# Fitting a minibinder to a helical site on a bacterial monooxygenase

A glutamate stood out at the edge of the site, a charged side chain beside a helical patch rich in alanine and leucine. It belonged to the target, an antibiotic biosynthesis monooxygenase from an Acidimicrobiaceae bacterium, which a 93-residue minibinder met with its second and third helices.

Target sequence: MLIVAGTINVDPADVPLLRAAAALMMAATHQEPGNIEYVFSVSVADPGNVQIFEIWESADDLEKHFTLPHMATFQSTLKELTITGRALHRYEVASSEPM

Starting binder: DEEEDIVVEDIEDIKSKLDEIKDRAKKILEKSGDGDNKEARLIIALADMLNDYLDQYEKLSDDEKEEIKDAIKENFKELLELLLSLIEELEKQ

In silico complex, binder last:
Amino acid sequence: MLIVAGTINVDPADVPLLRAAAALMMAATHQEPGNIEYVFSVSVADPGNVQIFEIWESADDLEKHFTLPHMATFQSTLKELTITGRALHRYEVASSEPM
Amino acid sequence: DEEEDIVVEDIEDIKSKLDEIKDRAKKILEKSGDGDNKEARLIIALADMLNDYLDQYEKLSDDEKEEIKDAIKENFKELLELLLSLIEELEKQ
């Protein structure tokens, strides 16, 4: 099980376009086999700071995700936005327990 | 329970509205002096992405469709509203 988490910073003027693109990306990604969680969140303190949180069953599922048409469209959309920072990490999950 | 079953006609209505959104964005591109407008091009790409999402849903088995139909129907409406809001705002410029 893998977690992908981090942030992107975008010019606040581009947030409406990012919101639409992210909503479409979440909708399409949730239909992928092996996706457990896929969410974008906007910081209430900084509307240009967008949090990304993903959970995948396997590395193979995540690799397949990168090959899909909705990922290509999303990446092309991001290239048109003013992105001022990006920090994403992949984490291997040793254990997961409900609290 | 606010559920309406997703039927072929509901999906065709969404697709028809996506075509209208794309035509409106294309008119903005034609009006642009160099034939380019970032927001209009992105709206077209996002409308195509929603069409692909609708097509992926239609390929699911009847059991899979039934399991998620209510959540997907609301999701389609929200996504369409986002695109409508984008093109309306762009047209005001």

Each step edited the incumbent, the best binder so far. All structures and binding effects here were computed, so they are presumably sensible estimates but not measurements.

## 1. K38F/A45V

On binder helix 2, Lys38 formed a salt bridge with target Asp14 and lay against Glu80, while Ala45 grazed target Thr73. What the pair did to predicted binding was reduce it sharply. No reliable pose emerged, perhaps because the salt bridge was gone.

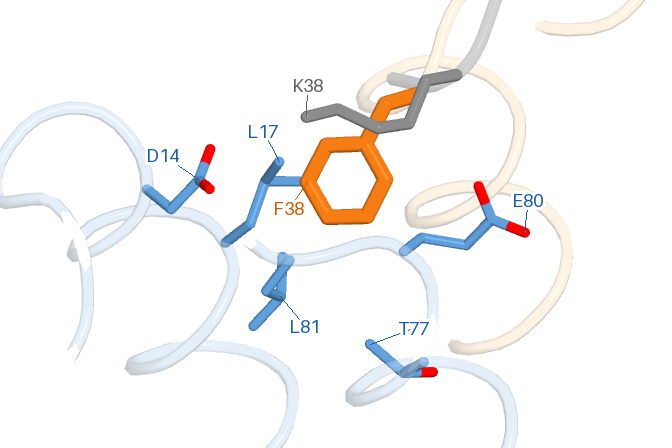
K38F overlaid on the earlier pose near target Asp14 and Glu80, with the old side chain gray, the new one orange and target residues blue. Only one of the repeated predictions is pictured each time, with dashes for its possible hydrogen bonds; the text counts only contacts that most of the models share.

## 2. K38H

This edit replaced only the binder's Lys38, the partner of target Asp14. Predicted affinity went down steeply, again without a dependable pose. Histidine is shorter than lysine and mostly uncharged, so it probably could not sustain the charge pairing.

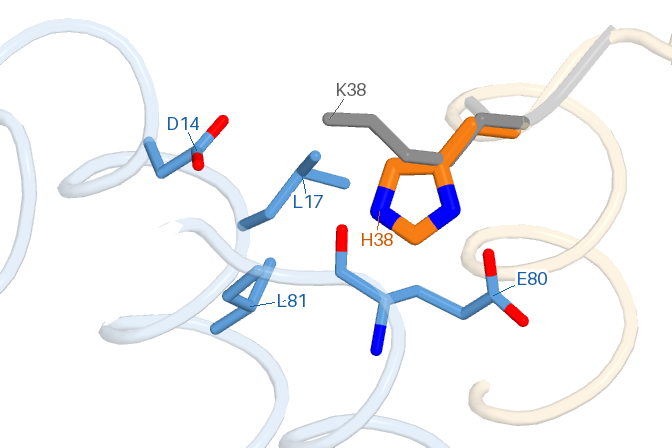
K38H overlaid on the earlier pose, near target Asp14 and Glu80.

## 3. R41Y

Arg41, on binder helix 2, made a salt bridge with target Glu80. The change decreased the binder's computed affinity. Tyrosine found no lasting contact, suggesting that this acidic edge needed a positive partner more than an aromatic ring.

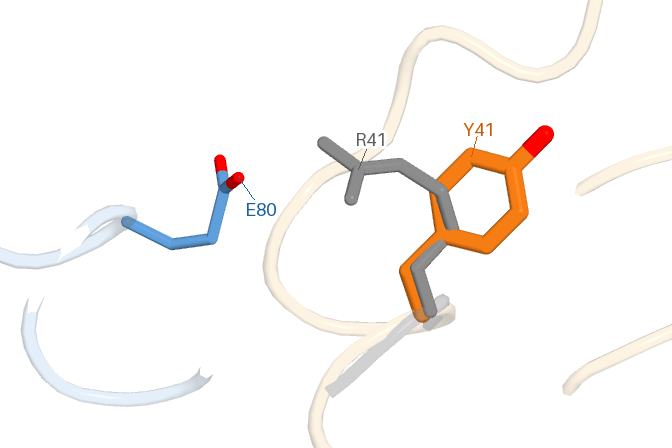
R41Y beside target Glu80.

## 4. Q56Y/L82D

The binder's Gln56, on helix 2, brushed target His70, and its Leu82, on helix 3, skimmed target Arg19, Ala20 and Ala23. Grafting both edits onto the incumbent greatly loosened its modelled grip. No trustworthy pose remained. A carboxylate beside alanines may have been costly, but the bulky tyrosine could also have been responsible.

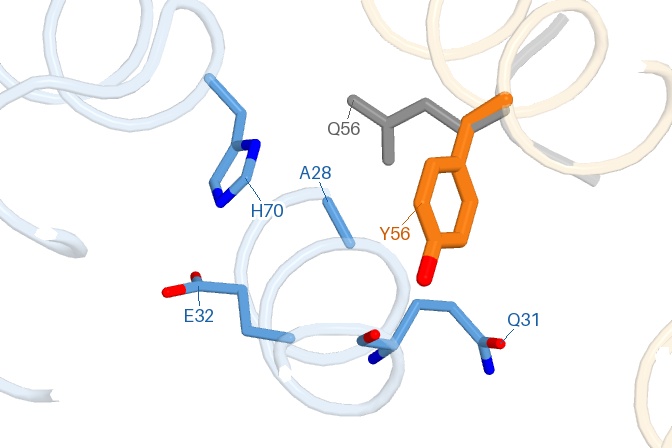
Q56Y overlaid on the earlier pose, near target Gln31 and His70.

## 5. A45I/M49G

Binder Ala45 only just reached target Thr73, whereas Met49, a turn along helix 2, rested against target Leu24, Met25, His70 and Thr73. Together the edits rendered the binder stickier in the prediction, and the variant became the incumbent.

Ile45 settled against target Ser76, Thr77 and Glu80, while Gly49 kept only faint contact with target Leu24 and Thr73. Nearby, the binder's Tyr53 took over the packing on target Leu24 from its Leu46 and Leu50. Shifting bulk along the helix may have let it seat better, although neither edit was tried alone.

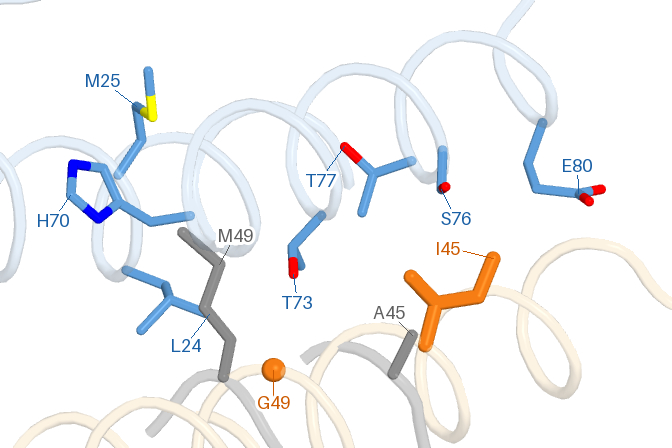
A45I and M49G among target Leu24, Thr73, Ser76, Thr77 and Glu80.

## 6. Y53N

Tyr53, on binder helix 2, covered target Leu24, Ala27 and Ala28 and hydrogen-bonded to the Ala27 backbone. The edit's effect on predicted binding was to reduce it. Asparagine gained hydrogen bonds to target Gln31 but lost Leu24, and binder Ile45 came away from target Ser76 and Thr77. The new polar contacts apparently did not repay the lost packing.

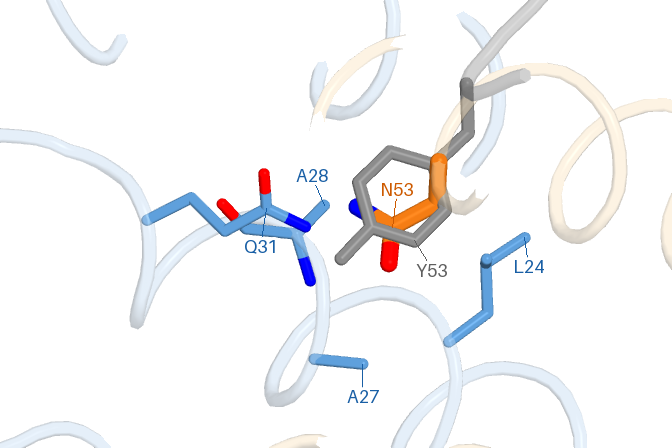
Y53N with target Leu24, Ala27, Ala28 and Gln31.

## 7. I68S/L86F

On binder helix 3, Ile68 lightly touched target Gln31, and Leu86 grazed target Ala20. Predicted affinity for the variant went down. Ser68 still brushed Gln31, and Phe86 lay against target Pro16 and Ala20, so the contacts did not explain the decline.

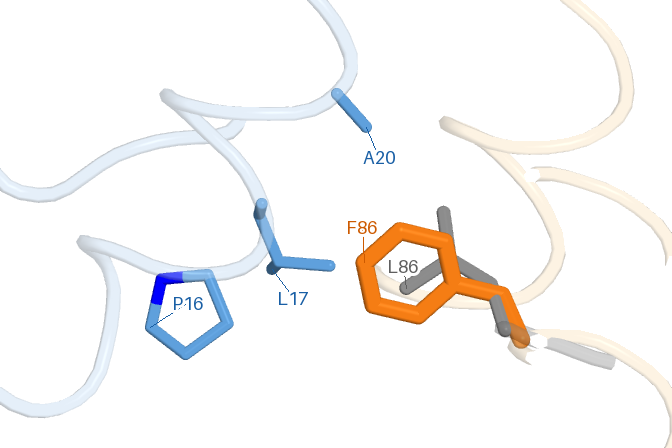
L86F near target Pro16, Leu17 and Ala20.

## 8. I68H

Binder Ile68, at the fringe of target Gln31, was next replaced alone. The change did not appreciably alter computed affinity, and the incumbent stayed. Histidine leaned on Gln31 and hydrogen-bonded to it, but such a bond may merely replace one made with water.

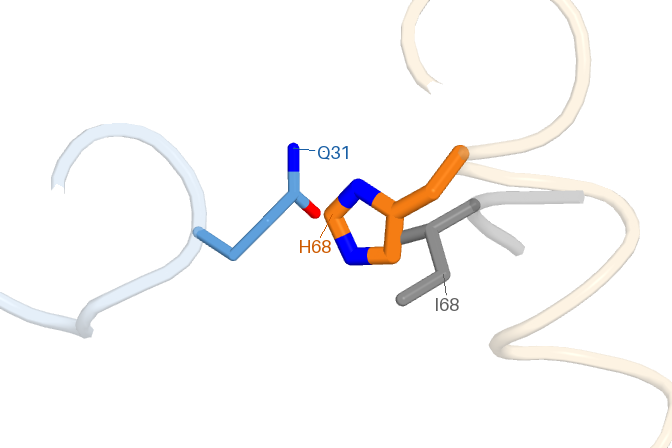
I68H beside target Gln31.

## 9. Q56V

In the incumbent, Gln56 made glancing contact with target Pro69. Introducing valine loosened the predicted grip. Val56 had no steady partner, and binder Tyr53 lost its hold on target Leu24 and Ala27, including the hydrogen bond. Beta-branched valine suits helices poorly and may have disturbed the neighboring turn.

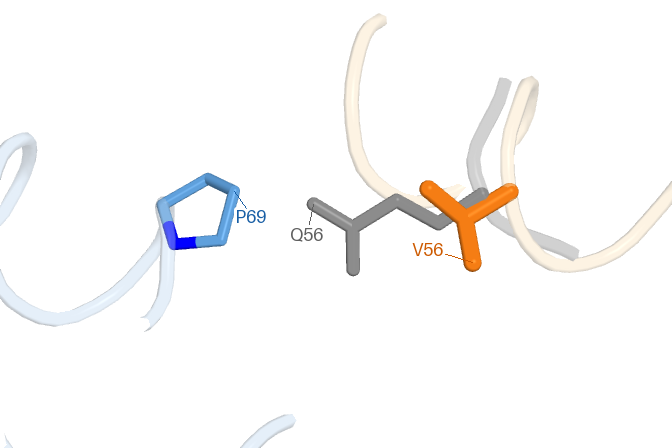
Q56V near target Pro69.

## 10. Y53R

Arginine replaced the binder's Tyr53 ring over target Leu24, Ala27 and Ala28. In the model, this rendered the binder less sticky. Arg53 reached both alanines but lost Leu24 and the backbone hydrogen bond. A flexible, charged chain was probably a poorer cover for this nonpolar patch.

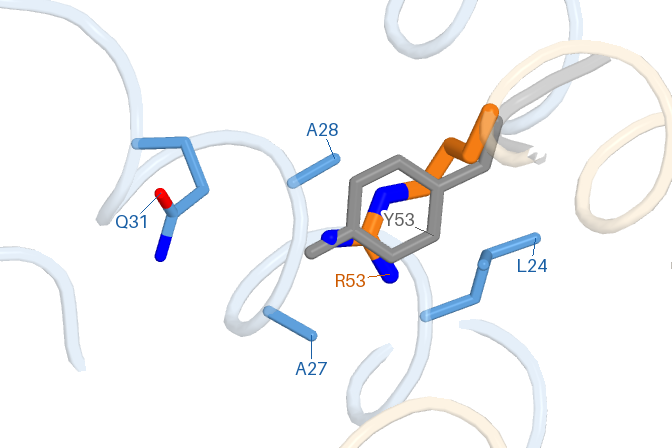
Y53R with target Leu24, Ala27 and Ala28.

## 11. I45T

Binder Ile45 sat against target Ser76, Thr77 and Glu80. What threonine did to predicted binding was essentially nothing, so isoleucine was retained. Thr45 only skimmed target Thr73 and Thr77, while binder Leu42 regained target Glu80. Isoleucine's packing thus seemed dispensable, hinting that removing Met49 had mattered in step 5.

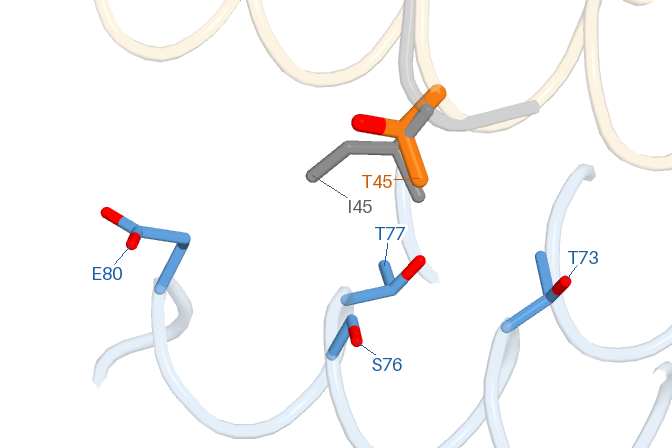
I45T among target Thr73, Ser76, Thr77 and Glu80.

## 12. Y53D

This edit put aspartate where binder Tyr53 met target Leu24, Ala27 and Ala28. Predicted affinity fell a long way. Asp53 scarcely reached Leu24 and Ala28, and it likely paid twice, losing the ring's packing and bringing a charge to a nonpolar surface.

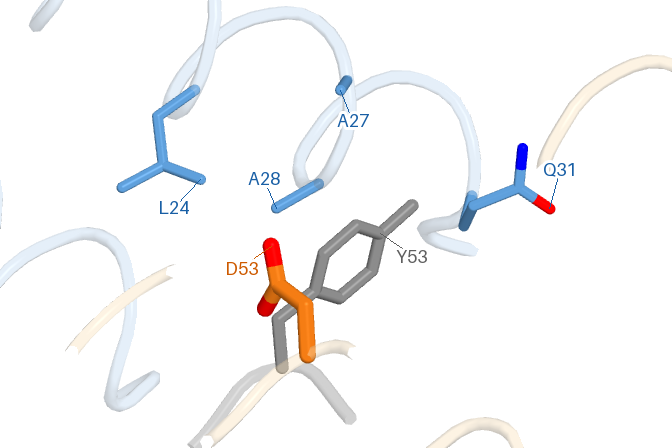
Y53D with target Leu24, Ala27 and Ala28.

## 13. L42V

Leu42, on binder helix 2, nestled against target Leu17 and Thr77. The change increased computed affinity and was carried forward. Valine kept both contacts and added target Glu80, while binder Ile45 and Leu46 ceased packing against Thr77. The shorter side chain may have fitted this spot more snugly.

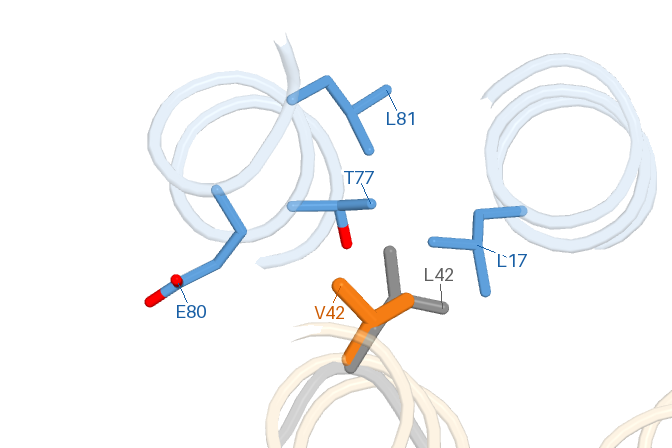
L42V among target Leu17, Thr77, Glu80 and Leu81.

## 14. G33P/N75Q

Gly33 lay in a binder loop without steady target contact, and Asn75, on binder helix 3, rested on target Ala27. Grafting the pair onto the new incumbent left its expected grip about the same, and neither was kept. Pro33 found no partner and Gln75 still met Ala27, consistent with a largely undisturbed interface.

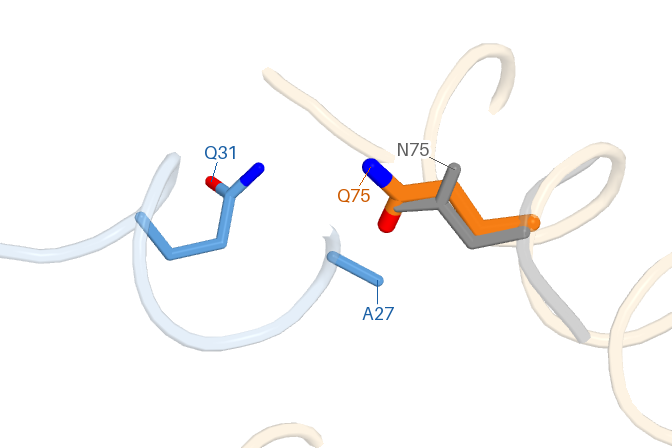
N75Q near target Ala27 and Gln31.

## 15. Y57F

Tyr57, on binder helix 2, had no persistent contact with the target. Removing its hydroxyl rendered the binder no more or less sticky in the prediction, and the incumbent stood. Phenylalanine made no lasting contact either, which probably explained the indifference.

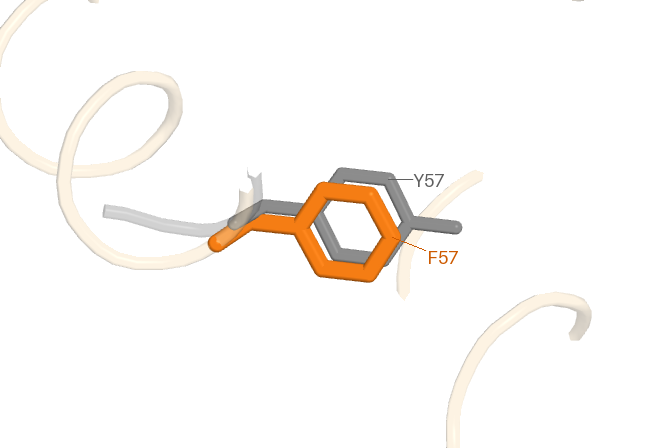
Y57F, with no target residue close enough to draw.

## 16. I68H

Histidine again replaced binder Ile68, which still grazed target Gln31, now with Val42 present. The edit did essentially nothing to predicted binding and was dropped. This time His68 held no stable contact, suggesting that its earlier hydrogen bond had been marginal.

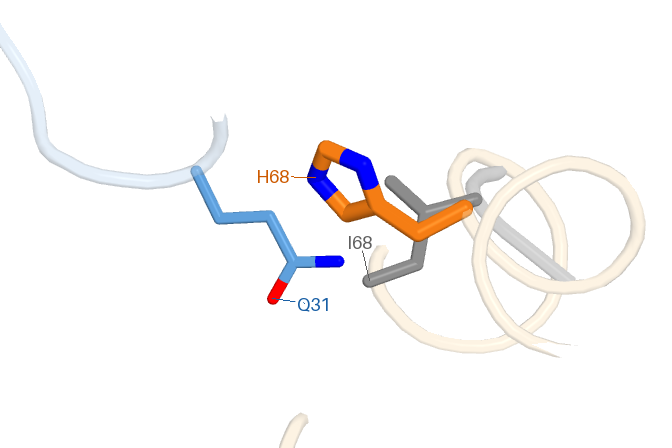
I68H near target Gln31.

## 17. Y53F/L79M

Binder Tyr53 covered target Leu24, Ala27 and Ala28, while Leu79, on binder helix 3, pressed against target Ala23 and Leu24. Predicted affinity stayed about the same, and the incumbent remained. Phe53 lost the backbone hydrogen bond but kept the packing and added target Gln31; Met79 added target Ala27. The ring seemed to matter more than its hydroxyl, though methionine could have masked a loss.

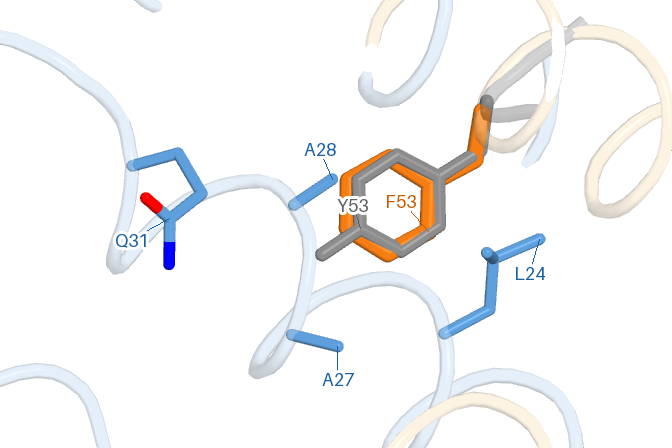
Y53F with target Leu24, Ala27, Ala28 and Gln31.

## 18. V42I/Y53D

Binder Val42 touched target Leu17, Thr77 and Glu80, and binder Tyr53 spanned target Leu24, Ala27 and Ala28. The double change decreased computed affinity. Ile42 kept valine's contacts and reached target Leu81, but Asp53 merely brushed Ala28. Given step 12, aspartate was the likelier cause; isoleucine's own effect remained unknown.

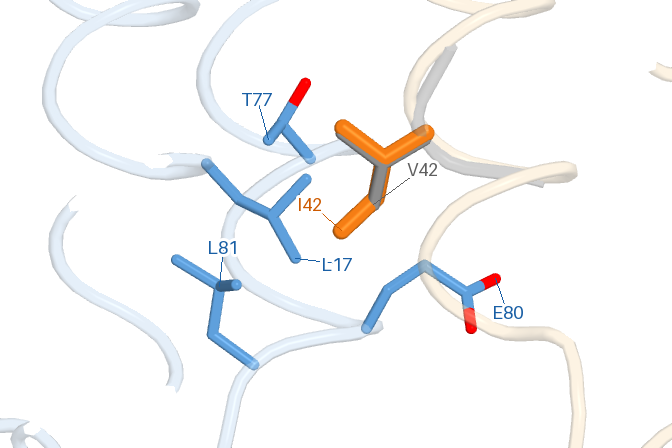
V42I among target Leu17, Thr77, Glu80 and Leu81.

## 19. N75Q

Binder Asn75, lying against target Ala27, was lengthened to glutamine on its own. This left the incumbent's modelled grip essentially unchanged and was not adopted. Gln75 made the same contact, so either amide appeared to serve.

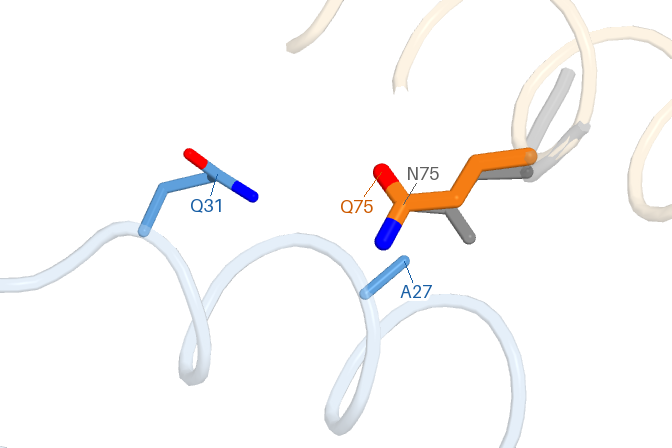
N75Q beside target Ala27 and Gln31.

## The resulting design and what the target wanted

The best design came from step 13 and carried L42V/A45I/M49G. It had a confidently modelled interface and was predicted to bind far better than the starting binder.

Final binder: DEEEDIVVEDIEDIKSKLDEIKDRAKKILEKSGDGDNKEARVIIILADGLNDYLDQYEKLSDDEKEEIKDAIKENFKELLELLLSLIEELEKQ

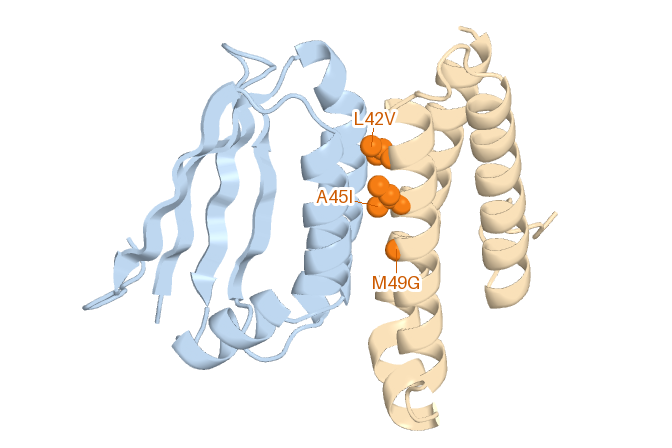
The final complex, with the target pale blue, the binder pale orange and side chains that differ from the start as orange spheres.

The predictions favored long, positive side chains at binder positions 38 and 41, paired with target Asp14 and Glu80, and an aromatic ring at 53 over target Leu24, Ala27 and Ala28. Between these anchors they preferred valine to leucine at 42, and glycine at 49 combined with isoleucine or threonine at 45. Binder leucines 46, 79, 82 and 86 covered the target's nonpolar face from Pro16 to Leu24, though none was edited alone.

The predictions disfavored removing either salt bridge, placing asparagine, arginine or especially aspartate at binder position 53, and putting valine at 56. Phenylalanine at 57, histidine at 68 and glutamine at 75 were tolerated, but offered no predicted gain.